# Tuning a minibinder against a HicB family antitoxin

A lone lysine stood out in this binding site, among mostly acidic and uncharged residues. It belonged to the target, a HicB family antitoxin from a type II toxin-antitoxin system of Pseudomonadota.

Target sequence: HGEAGNYGASFPDFPGATTGADDLDELYRKAAEMLAFHVGGLVEDGEPVPRARSLEELRGDPVFVEDSRDALVGLIEVDLPGRAVRVNISVE

Starting binder, 90 residues: PTLKELEKLIDVIFETDYTNPEEIKKALIAGDGLTEFIKKVKDKALKDLALDYLAFLNVVTRLPPERIEEFLRGGKKTRRRGIRKIREAQ

Structure prediction before any mutation:
């Protein structure tokens, strides 16, 4: 169990945003789309958009460290409403 | 395999109290249901949604207790908007 979906991604600074795919290239495409969709929802609700922390800052977060032990940490650039944002993700 | 069947599985994932070990069992059963749904479904949009929430389950079950509520809250907003988008495409 747990591995049937092949690849999963989460966003350390965007709680609740996750995506999955059978193929790594598709995962990266879906990750950018999911982040834009999630941020769009935050803006629609009038909520602040979190600052994407640097890798150095994330290494100081024990939840990130534990979550990243069995995963890859990737960087994606997304074209979000009103701005472009660079974020770090965990890939399973 | 239908959107309503998928929604039921996703609802269990969001209704589970992850601080209670007995309730986590039902979320894991819903995860098994998502895996089976993914094997049967032919609709790409439904498959993509199921894969997103299988990934969600894998993360939320590993969070420390103090971060679970925020994670669920963030996911509920995205879930609502995602399901609405699929309905409008039909």
């Amino acid at each position: 169990h747990g591995e049937a979906g092949n690849y999963g991604a989460s966003f350390p600074d965007f709680p609740g945003a996750t995506t999955g795919a059978d193929d790594l290239d598709e995962l990266y495409r879906k990750a950018a789309e999911m982040l834009a969709f999630h941020v769009g929802g935050l803006v629609e609700d009038g909520e602040p958009v979190p600052r994407a922390r640097s890798l150095e800052e994330l290494r100081g977060d024990p939840v990130f460290v534990e979550d990243s032990r069995d995963a890859l940490v990737g960087l994606i650039e997304v074209d979000l409403p009103g701005r472009a944002v660079r974020v770090n993700i965990s890939v399973e | 395999p239908t959107l309503k069947e998928l929604e039921k599985l996703i609802d269990v994932i969001f209704e589970t109290d992850y601080t209670n070990p007995e309730e986590i069992k039902k979320a894991l059963i819903a995860g098994d249901g998502l895996t089976e749904f993914i094997k049967k479904v032919k609709d790409k949009a439904l498959k993509d949604l199921a894969l997103d929430y299988l990934a969600f389950l894998n993360v939320v079950t590993r969070l420390p207790p103090e971060r679970i509520e925020e994670f669920l809250r963030g996911g509920k907003k995205t879930r609502r908007r995602g399901i609405r988008k699929i309905r409008e495409a039909q």

All structures and binding outcomes here were computed, not measured at the bench. In the starting model, binder helix 3 lay against that lysine, target Lys30, and the target's Thr18 to Ala21 stretch. Helix 4 ran past target Pro15 toward Phe37. Each step was made on the best design so far and compared with it, and changes were kept only if they improved on it.

## Step 1: Lys44→Val + Asp52→Phe + Phe71→Ala

Binder Lys44 formed a salt bridge with target Glu26. Asp52, also on helix 3, paired with target Lys30 and hydrogen-bonded to Thr18, Thr19 and Gly20. On helix 4, Phe71 covered target Pro15, Gly16 and Thr18.

With these changes, the binder was expected to bind far less tightly, and no reliable pose emerged. Losing polar anchors along with an aromatic contact probably explained it, though no single change could be blamed.

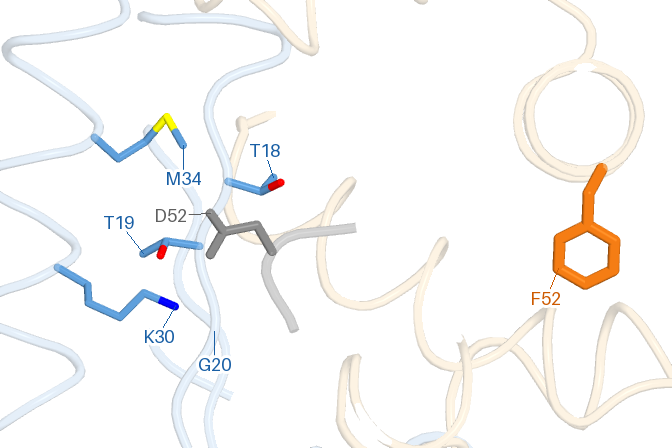
Asp52→Phe overlaid on the earlier pose near target Thr18, Thr19, Gly20 and Lys30, with the old side chain gray, the new one orange and target residues blue. Throughout, dashed lines are the polar contacts of just the one model drawn; the text counts only contacts that most of the models share.

## Step 2: Ala55→Tyr

Ala55, on binder helix 3, just grazed target Gly8, Thr18, Thr19 and Gly20. The computed verdict on tyrosine was strongly detrimental, and the binder could no longer be placed with confidence. Alanine's light contact probably reflected a tight space against the target's strands, with no room for a ring.

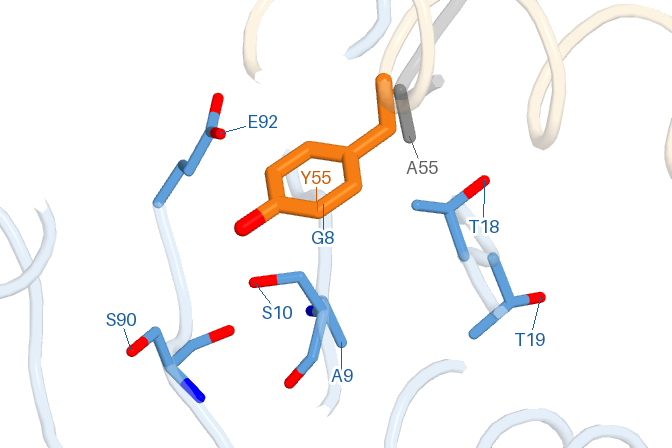
Ala55→Tyr overlaid on the earlier pose, with target Gly8, Ser10, Thr18 and Thr19.

## Step 3: Leu28→Asn + Leu51→Tyr + Asn58→Leu

Binder Leu28, on helix 2, had no lasting target contact. On helix 3, Leu51 rested against target Gly20 and Ala21, and Asn58 brushed target Glu92. The substitutions greatly reduced predicted affinity and left the pose uncertain. Tyrosine may have been too bulky for that flat patch, or asparagine may have weakened the binder's own packing.

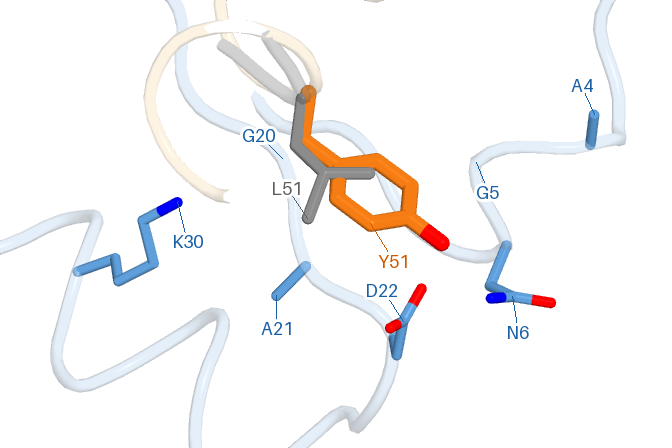
Leu51→Tyr overlaid on the earlier pose, with target Asn6, Gly20 and Ala21.

## Step 4: Arg62→Ser + Glu70→Asp + Arg81→Leu

Binder Arg62, on helix 3, paired with target Asp67 and Glu92. On helix 4, Glu70 leaned on target Pro15, while Arg81 lay over target Phe37 and Gly41, hydrogen-bonded to the Phe37 backbone and paired with Glu44.

This variant was expected to bind much more weakly, with no dependable pose. Stripping arginines from an acidic surface was the likely cost, although neither was changed alone.

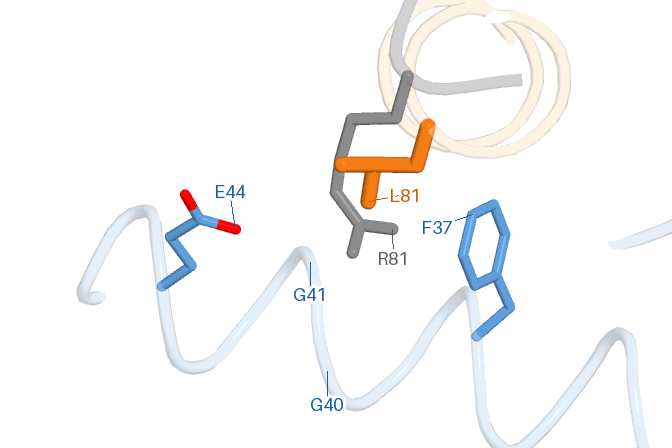
Arg81→Leu beside target Phe37, Gly41 and Glu44.

## Step 5: Phe71→Leu

The ring of binder Phe71 sat over target Pro15, Gly16 and Thr18. Leucine was judged strongly detrimental in the prediction, which settled on no clear binding arrangement. Being hydrophobic was apparently not enough: a flat ring can cover proline and exposed backbone better than a smaller, branched side chain.

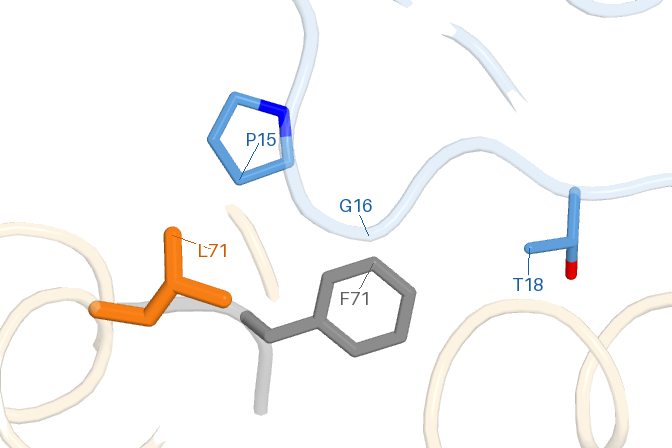
Phe71→Leu overlaid on the earlier pose, with target Pro15, Gly16 and Thr18.

## Step 6: Asp48→Ile + Asp52→Ala + Gly74→Val

Binder Asp48 and Asp52 both paired with target Lys30. Asp48 also sat near the like-charged target Glu26, while Asp52 bonded along the target strand. On helix 4, Gly74 skimmed target Pro15, Gly16 and His38.

The substitutions sharply lowered modelled affinity, and no trustworthy pose remained. Any relief from repulsion near Glu26 was probably outweighed by abandoning Lys30 and the strand, though valine may have contributed too.

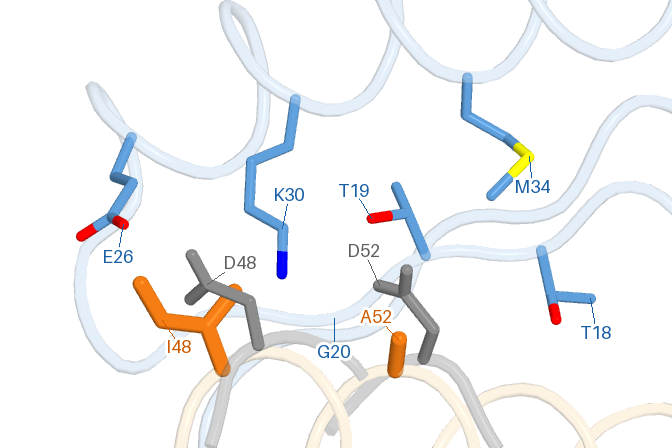
Asp48→Ile + Asp52→Ala overlaid on the earlier pose, with target Thr19, Gly20, Glu26 and Lys30.

## Step 7: Glu70→Asp

Binder Glu70 rested against target Pro15. With aspartate, the binder was expected to bind about as tightly, so the starting design stayed. The shorter side chain hardly reached Pro15, which suggested that this contact mattered little and pointed toward the arginine changes as the trouble in step 4.

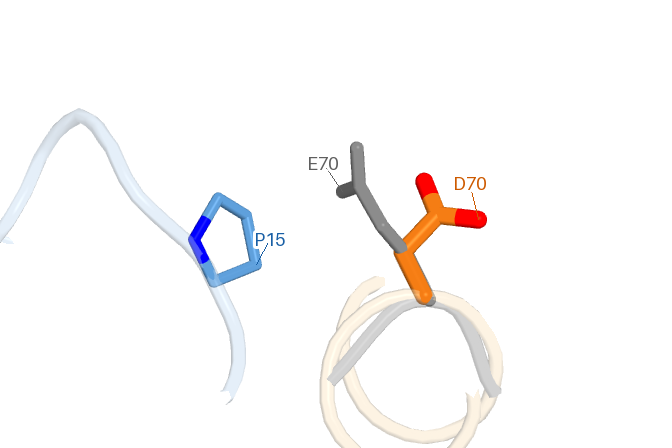
Glu70→Asp beside target Pro15.

## Step 8: Gly82→Leu

Gly82, on binder helix 4, made only glancing contact with target Phe37. The computed verdict on leucine was beneficial, and this variant became the best design so far.

Leu82 packed against the Phe37 ring, while binder Asp48 lost its backbone hydrogen bond to target Lys30. The gain plausibly came from covering exposed hydrophobic surface. Leucine also favors a helix far more than glycine does.

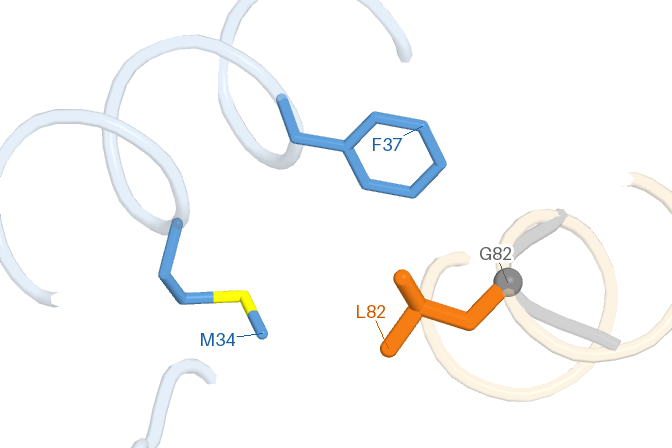
Gly82→Leu beside target Met34 and Phe37.

## Step 9: Lys4→Glu + Lys39→Asn + Arg79→Met

These binder residues, on helices 1, 2 and 4 respectively, had no consistent contact with the target. Replacing them in the Leu82 design greatly reduced predicted affinity and left no credible pose. Contacts did not explain this. One possibility was that losing so much positive charge weakened attraction to the acidic site.

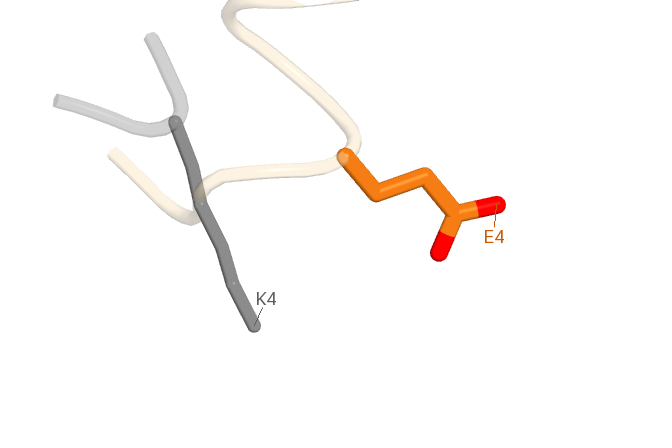
Lys4→Glu overlaid on the earlier pose, with no target residue close enough to draw.

## Step 10: Ala27→Gly

Ala27, on binder helix 2, did not engage the target. With glycine, the binder was expected to hold about as tightly, and the change was not kept. Gly27 found no partner either, so the missing methyl group apparently mattered little.

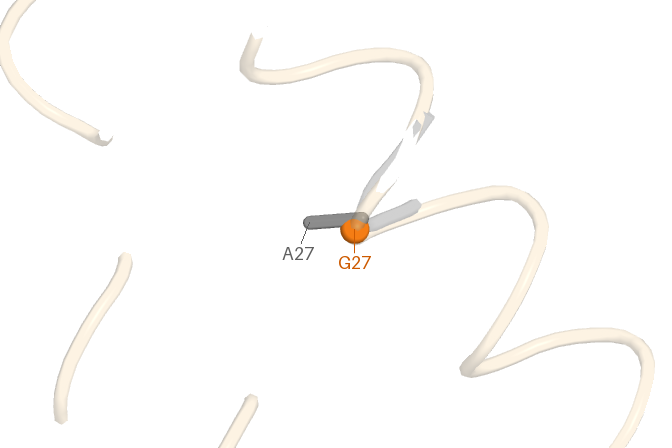
Ala27→Gly, with no target residue within drawing range.

## Step 11: Arg67→Gln

Arg67, on binder helix 4, formed a salt bridge with target Asp61 and lay against Val63. Glutamine came out as strongly detrimental in the calculation, without a convincing pose. Shorter and uncharged, it probably could not replace the attraction to Asp61.

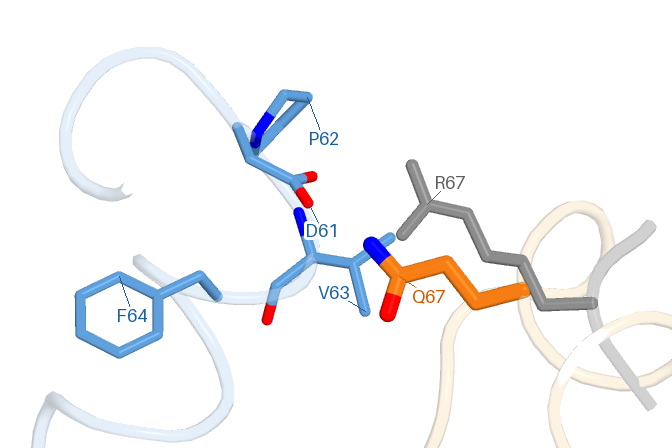
Arg67→Gln overlaid on the earlier pose, with target Asp61, Pro62, Val63 and Phe64.

## Step 12: Arg67→Tyr

The same binder arginine, spanning target Asp61 and Val63, was next changed to tyrosine. The substitution cut predicted affinity steeply, and the placement was again unreliable. A ring could in principle cover Val63, but tyrosine, like glutamine, offered no positive charge for Asp61.

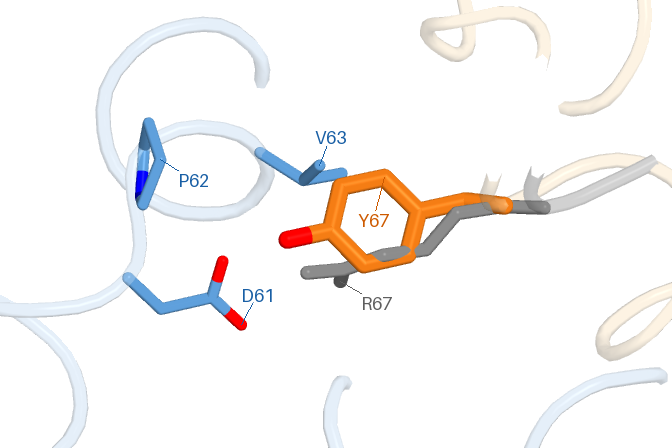
Arg67→Tyr overlaid on the earlier pose, with target Asp61, Pro62 and Val63.

## Step 13: Thr61→Lys + Gly74→Gln + Arg79→Met

Binder Thr61, on helix 3, and Arg79, on helix 4, had no persistent target partners. Gly74 lightly touched target Pro15, Gly16 and His38. With these changes, the binder was expected to bind more tightly, and all three were carried forward alongside Leu82.

Gln74 packed against target Pro15 and hydrogen-bonded to His38, while Lys61 and Met79 made no regular contact. Elsewhere on the binder, Arg73 gained a salt bridge to target Glu47, Asp48 recovered its backbone hydrogen bond to target Lys30, and Glu70 stopped packing against Pro15.

Glutamine, with both the reach and the polar tip to engage His38, was the likeliest contributor, but it was never tested alone. Arg79→Met had also appeared in step 9, so it was tolerated in at least this combination.

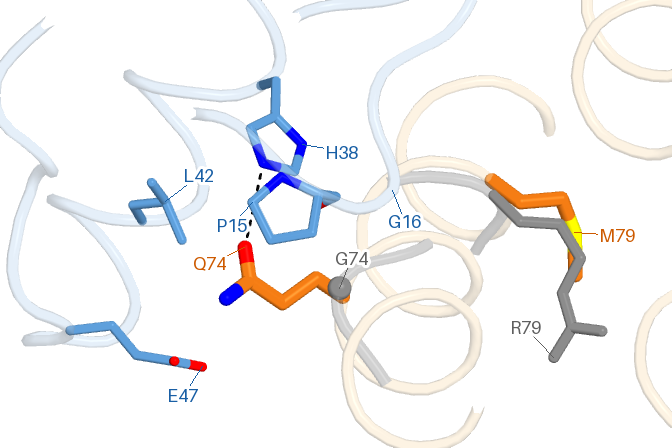
Gly74→Gln + Arg79→Met, with target Pro15, Gly16, His38 and Glu47.

## Step 14: Val41→Ser

Val41 sat in a binder loop with no regular target contact. The predicted verdict on serine was inconsequential, so valine stayed. Ser41 also remained off the interface, which probably explained the tolerance.

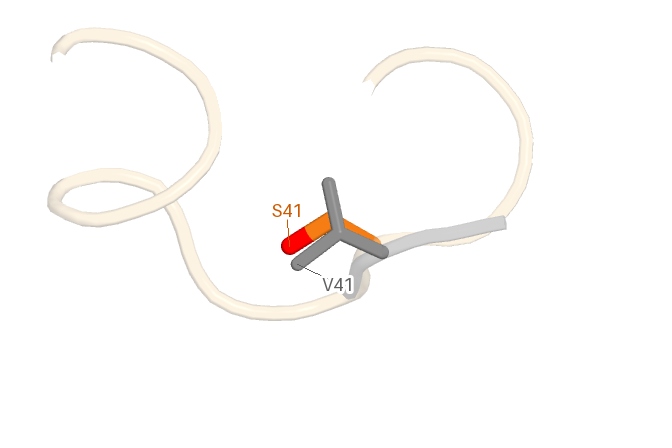
Val41→Ser, with no target residue near enough to show.

## Step 15: Ala55→Ser + Phe71→Leu + Arg73→Lys

Binder Ala55 grazed the target's strands, Phe71 covered target Pro15, Gly16 and Thr18, and Arg73 paired with target Glu47. The substitutions greatly reduced computed affinity.

A pose survived, but Ser55 only brushed target Gly20, Leu71 only brushed Pro15, and Lys73 had no stable partner. Binder Asp52 and Phe56 lost their backbone hydrogen bonds to target Thr18, and Phe56 no longer packed against Gly16. The center of the interface seemed to have loosened. Given step 5, Phe71→Leu was the leading suspect, though the others may have added to the loss.

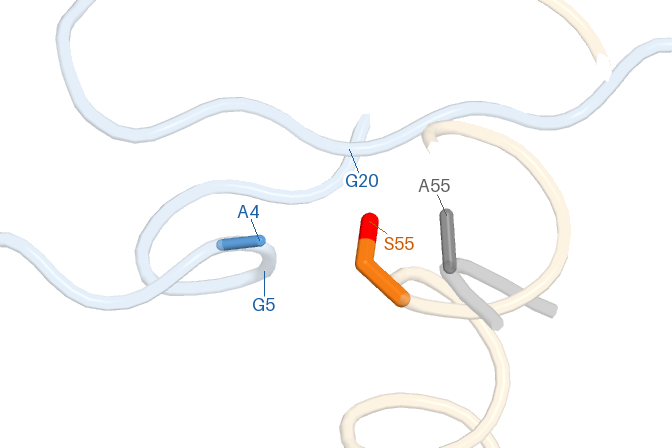
Ala55→Ser with the old binder overlaid on the new pose, near target Ala4, Gly5 and Gly20.

## Step 16: Pro64→Arg + Arg67→Trp + Arg81→Met

Binder Pro64, in the loop before helix 4, touched target Val63, and Arg67 engaged target Asp61 and Val63. Binder Arg81 covered target Phe37 and Gly41 and by now paired with Glu44 and Asp45. The modelled verdict was detrimental.

Arg64 scarcely reached target Glu66, Trp67 spread over target Pro62, Val63 and Glu66, and Met81 kept the packing without the salt bridges. Binder Ala55, Val59 and Arg62 gained contacts with target Thr19, Thr18 and Asp67, respectively. These gains apparently did not repay the lost charge pairs, and removing proline may also have loosened the loop.

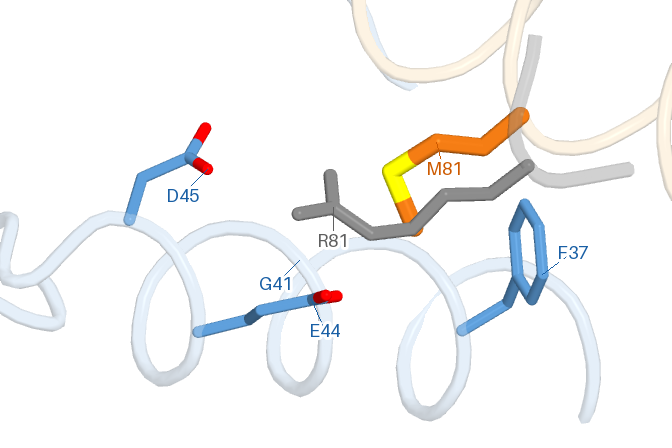
Arg81→Met beside target Phe37, Gly41, Glu44 and Asp45.

## Step 17: Asp52→Glu

Binder Asp52 paired with target Lys30 and hydrogen-bonded to Thr18, Thr19 and the Gly20 backbone. With glutamate, the binder was expected to bind less tightly.

Glu52 kept the Lys30 and Thr19 interactions but lost the bonds to Thr18 and Gly20. Binder Asp48 also lost its packing and backbone bond to Lys30, although binder Ala55, Val59 and Thr78 gained some packing. Since the charge was unchanged, the extra methylene probably upset a closely spaced hydrogen-bond network.

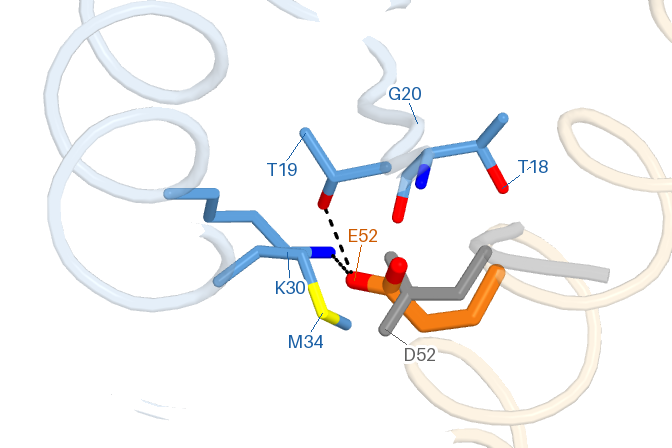
Asp52→Glu beside target Thr18, Thr19, Gly20 and Lys30.

## The resulting design

The overall best design came from step 13 and carried Thr61→Lys + Gly74→Gln + Arg79→Met + Gly82→Leu. It was predicted to bind far better than the start, with a confidently modelled interface.

Final sequence: PTLKELEKLIDVIFETDYTNPEEIKKALIAGDGLTEFIKKVKDKALKDLALDYLAFLNVVKRLPPERIEEFLRQGKKTMRRLIRKIREAQ

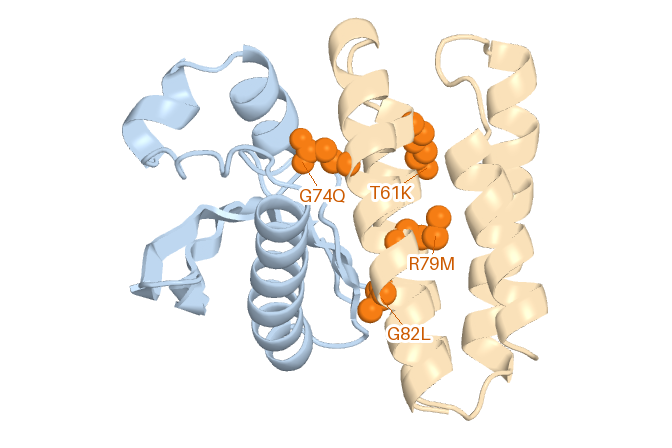
The final complex, with the target pale blue, the binder pale orange and side chains that differ from the start as orange spheres.

## What this target wants from a binder

At the center, the predictions favored a close fit: aspartate at binder position 52 for target Lys30 and the adjoining strand, a small alanine at 55, and phenylalanine at 71 over target Pro15 and Gly16. Binder Asp48, Leu51 and Phe56 completed this patch, though none was tested alone.

Around it, they favored positive side chains facing the target's acids, most clearly binder Arg67 opposite target Asp61. Binder Arg62, Arg73, Lys77 and Arg81 made similar pairings. Both predicted gains involved helix 4 glycines that fell just short of the target: hydrophobic Leu82 reached target Phe37, and polar Gln74, as part of a combined change, reached target His38.

The predictions argued against bulk at binder position 55, a longer acid at 52, losing the ring at 71 and neutralizing 67. Combinations that removed several positive charges also fared poorly, even when those residues had no direct target partner.